The target surface covered here is mostly helical, a patch of leucines, valine and aromatic side chains with charged residues nearby and a tryptophan on an adjoining loop. It belongs to cyclopropane-fatty-acyl-phospholipid synthase from Pseudoalteromonas sp. BSi20652, and the binder is a three-helix miniprotein of 91 residues. All structures and outcomes are computed, with no measured affinities behind them.

Target sequence: MDKVSSLNCEQSTSWLTSTYKKLVIKAFSTIETGQIVLIEGNERIVFGDELSDLKATITVNDKAMYKAFALSGSVGAGEAYILGYWSCDNLTSFIEIFAINEKQLDEFEKNLHSLVISHTASII

Starting binder: NDDDDDDDSARNTAIYVILQAYKDMKGYEDELLSLAKKNPKLRKRIRSAFRRLYKQVKKLLDDPGELDKVEAEADETFEDIQKLAKEALAQ

Predicted starting complex, target first:
Amino acid sequence: MDKVSSLNCEQSTSWLTSTYKKLVIKAFSTIETGQIVLIEGNERIVFGDELSDLKATITVNDKAMYKAFALSGSVGAGEAYILGYWSCDNLTSFIEIFAINEKQLDEFEKNLHSLVISHTASII
Amino acid sequence: NDDDDDDDSARNTAIYVILQAYKDMKGYEDELLSLAKKNPKLRKRIRSAFRRLYKQVKKLLDDPGELDKVEAEADETFEDIQKLAKEALAQ
Repeated sequence: MDKVSSLNCEQSTSWLTSTYKKLVIKAFSTIETGQIVLIEGNERIVFGDELSDLKATITVNDKAMYKAFALSGSVGAGEAYILGYWSCDNLTSFIEIFAINEKQLDEFEKNLHSLVISHTASII
Repeated sequence: NDDDDDDDSARNTAIYVILQAYKDMKGYEDELLSLAKKNPKLRKRIRSAFRRLYKQVKKLLDDPGELDKVEAEADETFEDIQKLAKEALAQ
């Protein structure tokens, strides 16, 4: 019910939202098997194998999904879906694509976190 | 973090995001100061707002357990910066 203020939630995280989005896009770029199409407003990005029969199209309804995907993985994606922050034409295919590419996505996350550990002691 | 115990991962990802956003904001400050190059009072206000943001980023990196709270405070500072950006564009 307080979610009627969804515009305020987007505003409250606005300076970090583009960076969450960039990170999600980098993670999706590791997909090799299957095809994900990401739609946000007038923007359309295709990931993976464009010739694949295994395809899912996801639509971003609220930019808050990027934070959920980036920070909480599959649990965050599921919660964001229930809240309506994104939609998908074939959720089963989406889940299958991410399962097939789990090794690449896992490796991306591990590499990202090793960079953070090495830089956390530094003051920017 | 309202997530489970596996979310040392989420914390590390959030720190990465903050560091990347911080680097982008340093470039943005330079752009706004260039737009306001003939307005010393506006330049001072721009520098003050960004200095406040940088202190909030340092506070968050020193104690990442309060990520959501400090992120919200930084968003307020960013709104102030966007107002200053509009003033700088009017120069």

Each variant is built on the running best and compared with it. Changes always refer to binder residues.

The first variant, Ala74Arg, replaces a helix 3 alanine resting against the target's Trp15. Predicted affinity is far lower, and no reliable binding mode emerges. A long, charged side chain probably cannot fit where a methyl group meets the tryptophan ring.

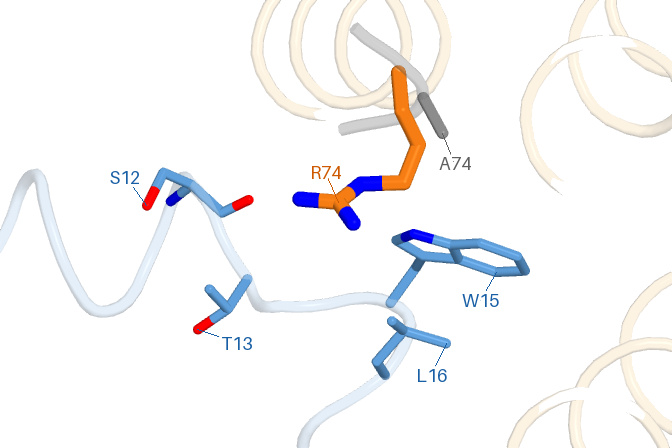
Ala74Arg overlaid on the earlier pose near target Trp15 and Leu16, with the old side chain gray, the new one orange and target residues blue. Each close-up shows one of several predicted models, with close polar atoms joined by dashes; the description keeps to bonds found in a majority of the models.

Next come Asp3Thr and Tyr22Val in helix 1, with Asp75Val in helix 3. Asp3 has no lasting contact, Tyr22 grazes target Trp15 and Ile124, and Asp75 brushes target Thr13, Ser14 and Trp15. The modelled interaction gets much weaker. The complex becomes uncertain, and such light original contacts do not reveal which change is responsible.

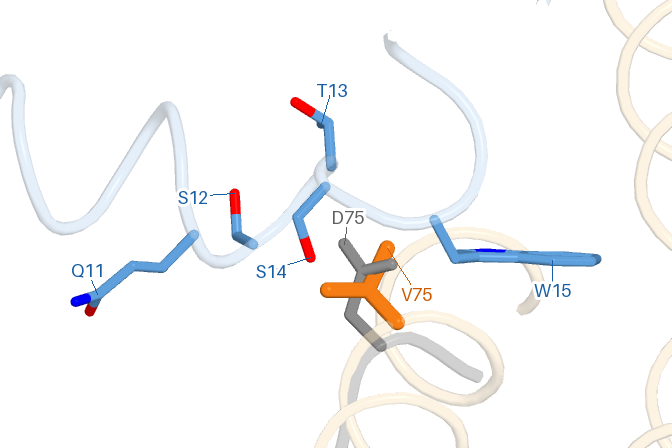
Asp75Val overlaid on the earlier pose beside target Thr13, Ser14 and Trp15.

Asn12Leu alters a helix 1 residue lying against target His113. Predicted affinity is essentially unchanged, so the change is set aside. Leucine keeps that contact and reaches target Val116, but the extra nonpolar packing seems insufficient by itself.

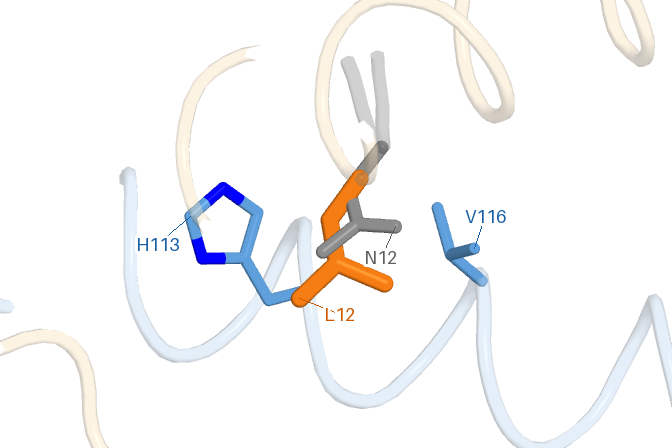
Asn12Leu with target His113 and Val116.

One turn along, Ile15Thr swaps a side chain touching target Val116. The prediction holds about level, and isoleucine stays. Threonine, also branched, still meets the valine, suggesting that this spot tolerates something smaller and more polar.

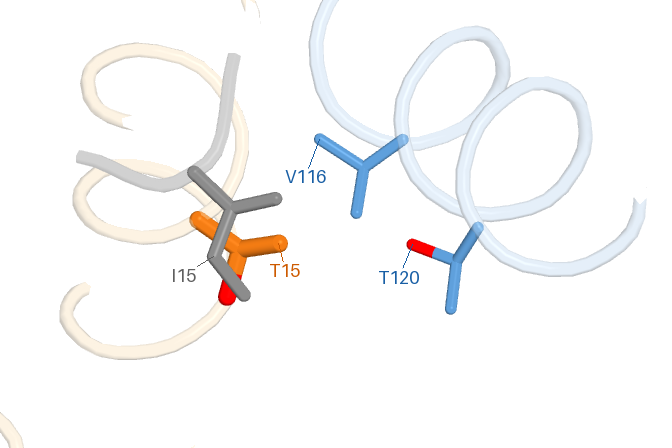
Ile15Thr with target Val116 and Thr120.

Tyr16Leu, Tyr22Phe and Asp75Lys arrive together. Tyr16, in helix 1, nestles among target Leu23, Leu112 and Val116, while the other two lightly touch the region around target Trp15. The result is a large predicted loss, with no dependable placement of the binder. Removing an aromatic ring from that hydrophobic cluster is a plausible cause, though it is not isolated.

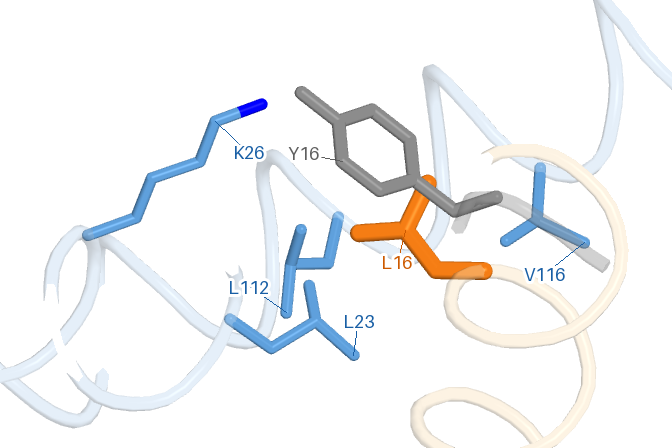
Tyr16Leu with target Leu23, Lys26, Leu112 and Val116.

Another variant combines Asn12Ser, Tyr16Phe and Glu79Ser. Asn12 touches target His113, Tyr16 occupies its hydrophobic cluster, and Glu79 in helix 3 makes no regular contact. This set is expected to hurt, and it leaves the binding mode unresolved. Phenylalanine retains the ring, so the missing hydroxyl may matter, but either serine could also be responsible.

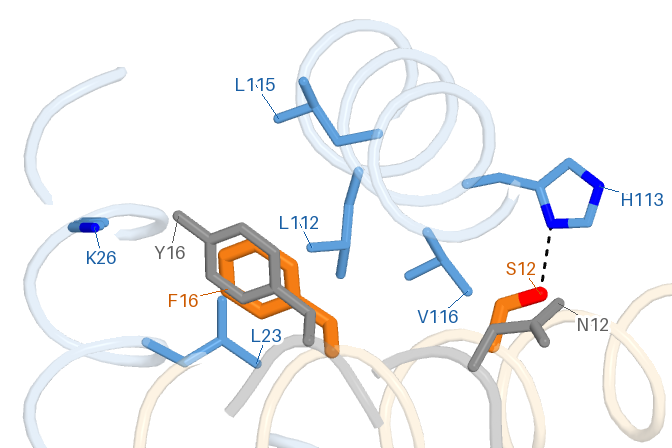
Tyr16Phe and Asn12Ser with target Leu23, Lys26, His113 and Val116.

Asn12Leu returns alongside Leu19Arg in helix 1 and Arg47Glu in helix 2. Of the old residues, only Asn12 consistently touches the target, at His113. Predicted affinity is far higher, and all three changes enter the running best. Leu12 now lies against target His113, Val116 and Ile117, Arg19 skims target Leu115, Val116 and Ile123, and Glu47 stays clear. Since Leu12 alone made little difference, the gain probably needs at least one of its companions.

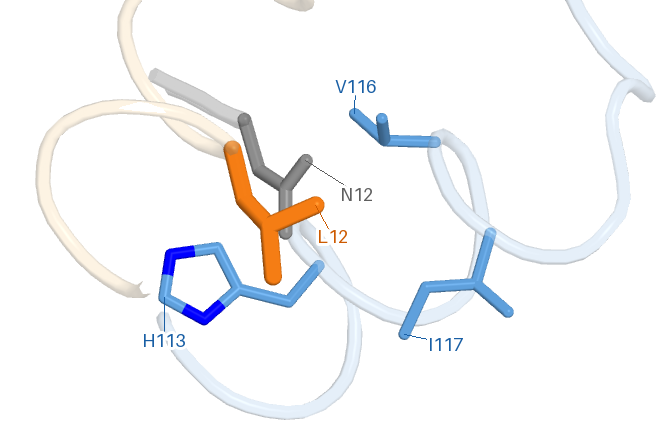
Asn12Leu with target His113, Val116 and Ile117.

Arg19Leu, Gly65Asp and Phe78Tyr follow. Arg19 has those glancing contacts, loop residue Gly65 has none that persist, and Phe78 in helix 3 leans on target Ser14 and Trp15. The modelled interaction weakens. Leu19 loses touch with the target, Asp65 adds no contact, and Tyr78 keeps only Trp15. Either loss of contact could contribute, as could replacing a flexible glycine.

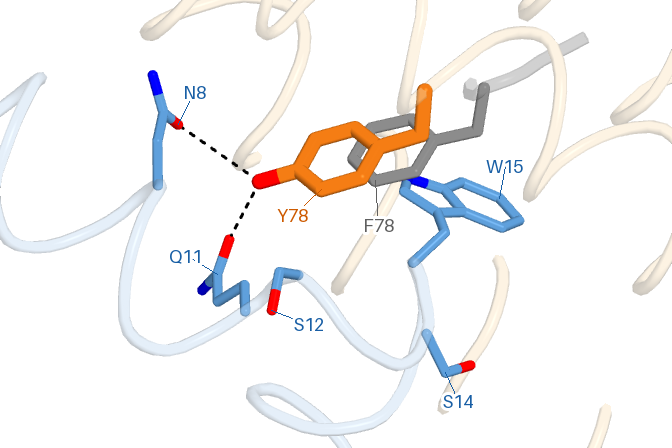
Phe78Tyr with target Ser12, Ser14 and Trp15.

Gln56Tyr changes a helix 2 residue with no stable target contact. It brings a predicted gain and is kept. The tyrosine also stays off the target, so any effect is presumably indirect. Elsewhere, binder Tyr16 gains a hydrogen bond to target Lys26, and binder Arg19 and Leu67 settle against target Ile123 and Leu71 respectively, while some other contacts disappear.

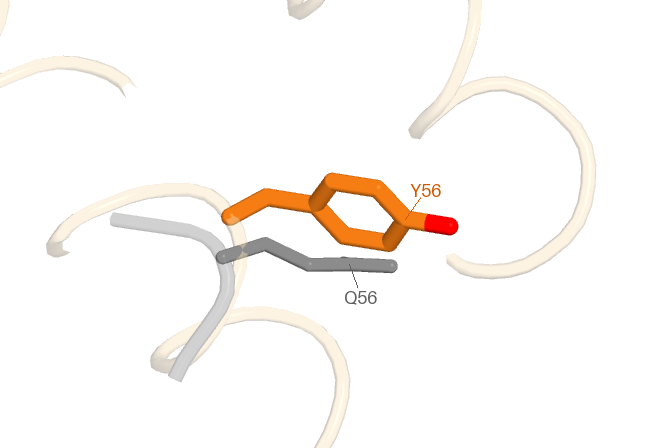
Gln56Tyr, with no target residue close enough to draw.

Lys69Glu reverses a charge in helix 3, again away from direct contact. Predicted affinity drops. Glutamate does not engage the target either, but packing shifts around target Leu71, and binder Glu71 loses its hydrogen bond to target Tyr20. The contacts offer no clear reason for this rearrangement.

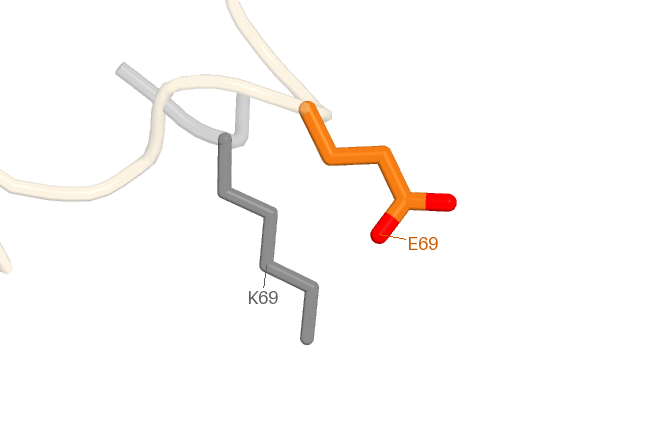
Lys69Glu, with no target residue near enough to show.

Val17Ile and Ala21Gly in helix 1 are joined by Glu66Lys in the loop before helix 3. Val17 touches target Thr19 and Tyr20, Ala21 touches target Trp15 and Thr19, and Glu66 has no settled partner. The modelled interaction gets stronger, and all three carry forward. Ile17 reaches target Leu16, Tyr20, Leu23 and Leu71, Gly21 makes only faint contact, and Lys66 remains unengaged. Binder Asp24 also gains a hydrogen bond to target Thr19. Isoleucine may fill the hydrophobic space better while glycine makes room, but their effects cannot be separated.

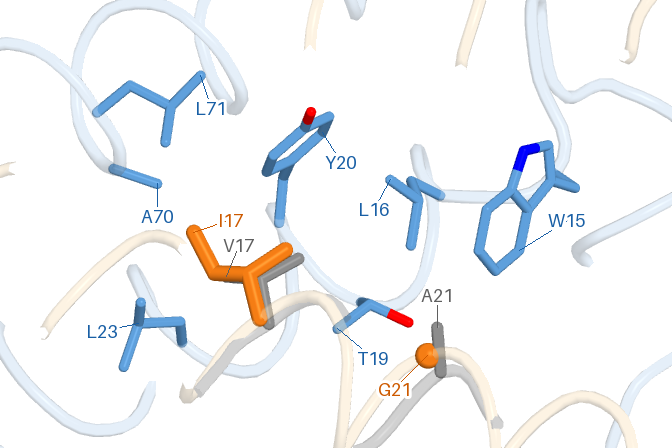
Val17Ile and Ala21Gly with target Trp15, Leu16, Thr19, Tyr20, Leu23 and Leu71.

Arg19Leu is now tried alone. By this stage the arginine hydrogen-bonds to the backbone of target Val116 and lies against target His119. The reversal is expected to hurt badly, and the binder can no longer be placed with confidence. Leucine is shorter and has no side-chain hydrogen bond donor, which likely explains the loss and fits both earlier variants at this position.

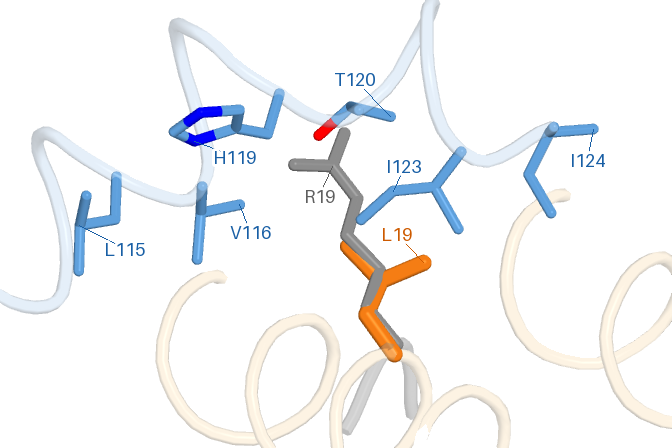
Arg19Leu with target Leu115, Val116, His119 and Ile123.

Leu53Phe enlarges a helix 2 side chain that contacts target Trp15. Predicted affinity falls sharply. Phenylalanine still touches the tryptophan, and contacts even appear elsewhere, so they do not explain the drop. The rigid ring may crowd its surroundings.

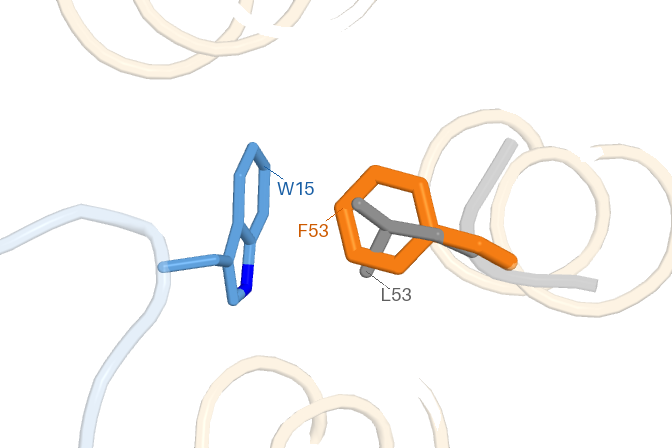
Leu53Phe with target Trp15.

Tyr16Met, Glu31Ile and Gln82Tyr each replace a hydrogen-bonding residue. Tyr16 bonds to target Lys26 from its hydrophobic cluster, Glu31 in helix 1 to target Ser5 and Ser6, and Gln82 in helix 3 to the backbone of target Cys9. A large predicted loss follows, without a trustworthy complex. Methionine and isoleucine cannot reproduce those bonds, and tyrosine has a different reach from glutamine, so any of the three could contribute.

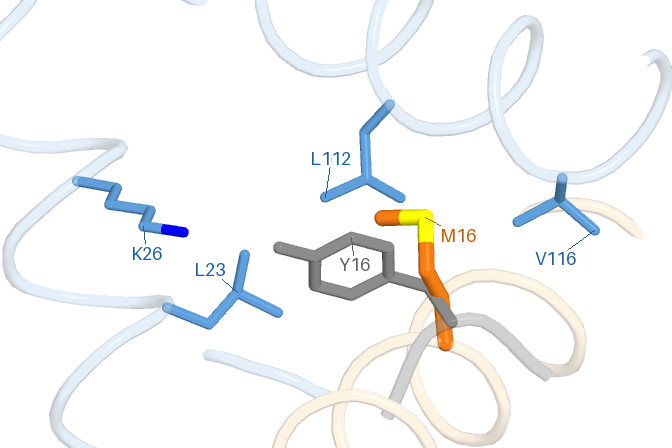
Tyr16Met overlaid on the earlier pose with target Leu23, Lys26, Leu112 and Val116.

Leu35Gln, Leu67Tyr and Phe78Lys alter three nonpolar contacts. Leu35 in helix 1 meets target Val4, Leu67 in helix 3 meets target Leu71, and Phe78 covers target Ser12, Ser14 and Trp15. The modelled interaction becomes far weaker, and the binder's position is unclear. Added polarity at these packing sites is a likely cause, though no single change can be blamed.

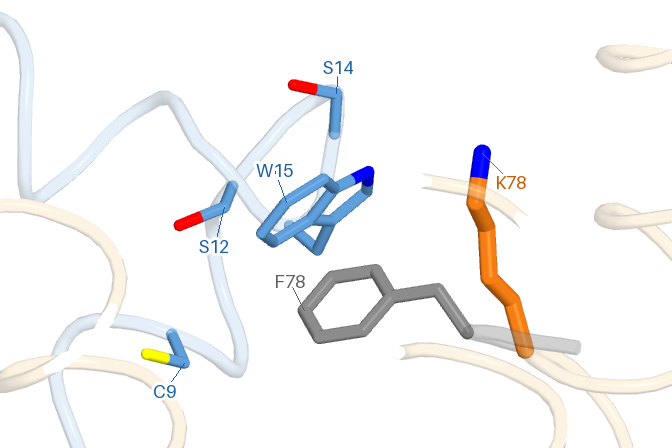
Phe78Lys overlaid on the earlier pose with target Cys9, Ser12, Ser14 and Trp15.

Leu67Val shortens the side chain resting on target Leu71. Predicted affinity is lower. Valine keeps the contact, but may fill the space less well, and its branching near the backbone is less suited to a helix.

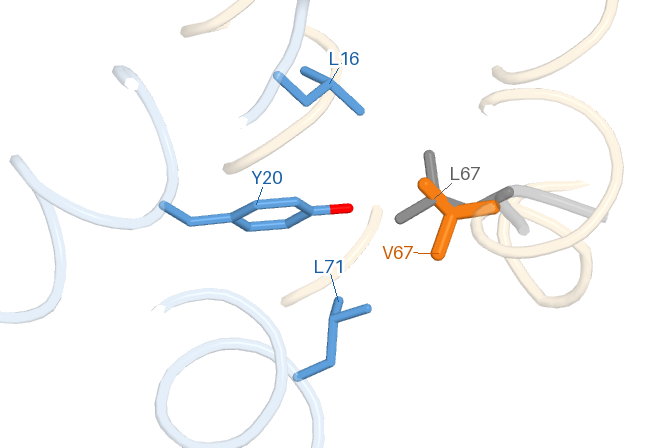
Leu67Val with target Leu16, Tyr20 and Leu71.

The best design overall carries Asn12Leu, Val17Ile, Leu19Arg, Ala21Gly, Arg47Glu, Gln56Tyr and Glu66Lys. Its predicted affinity is far above that of the start, and its interface is modelled with confidence.

Final binder: NDDDDDDDSARLTAIYIIRQGYKDMKGYEDELLSLAKKNPKLRKRIESAFRRLYKYVKKLLDDPGKLDKVEAEADETFEDIQKLAKEALAQ

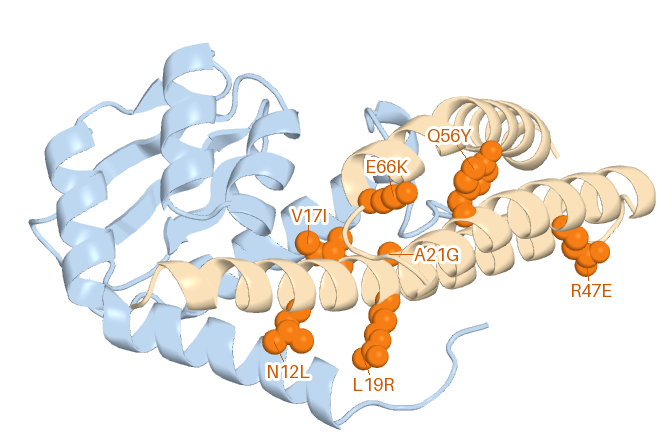
The final complex, with the target pale blue, the binder pale orange and side chains that differ from the start as orange spheres.

For this target, the predictions favor a first helix combining hydrophobic packing with well-placed polar groups. Binder Leu12 covers target His113, Val116 and Ile117, while binder Ile17 sits among target Leu16, Tyr20, Leu23 and Leu71, although both were adopted only in combinations. Arginine at binder position 19, reaching the target's Val116 backbone, has the clearest support. Tyr16 offers a ring for the hydrophobic cluster and a hydroxyl for target Lys26. Every variant replacing it loses predicted affinity, though always with other changes present. Binder position 15 accepts isoleucine or threonine.

Around target Trp15, the predictions favor keeping binder Leu53, Ala74 and Phe78, and avoiding extra bulk at 53 or arginine at 74. They prefer leucine to valine at 67 and, away from direct contact, Tyr56 and Lys69. The hydrogen bonds from binder Glu31 and Gln82 also look worth preserving, though neither is tested alone.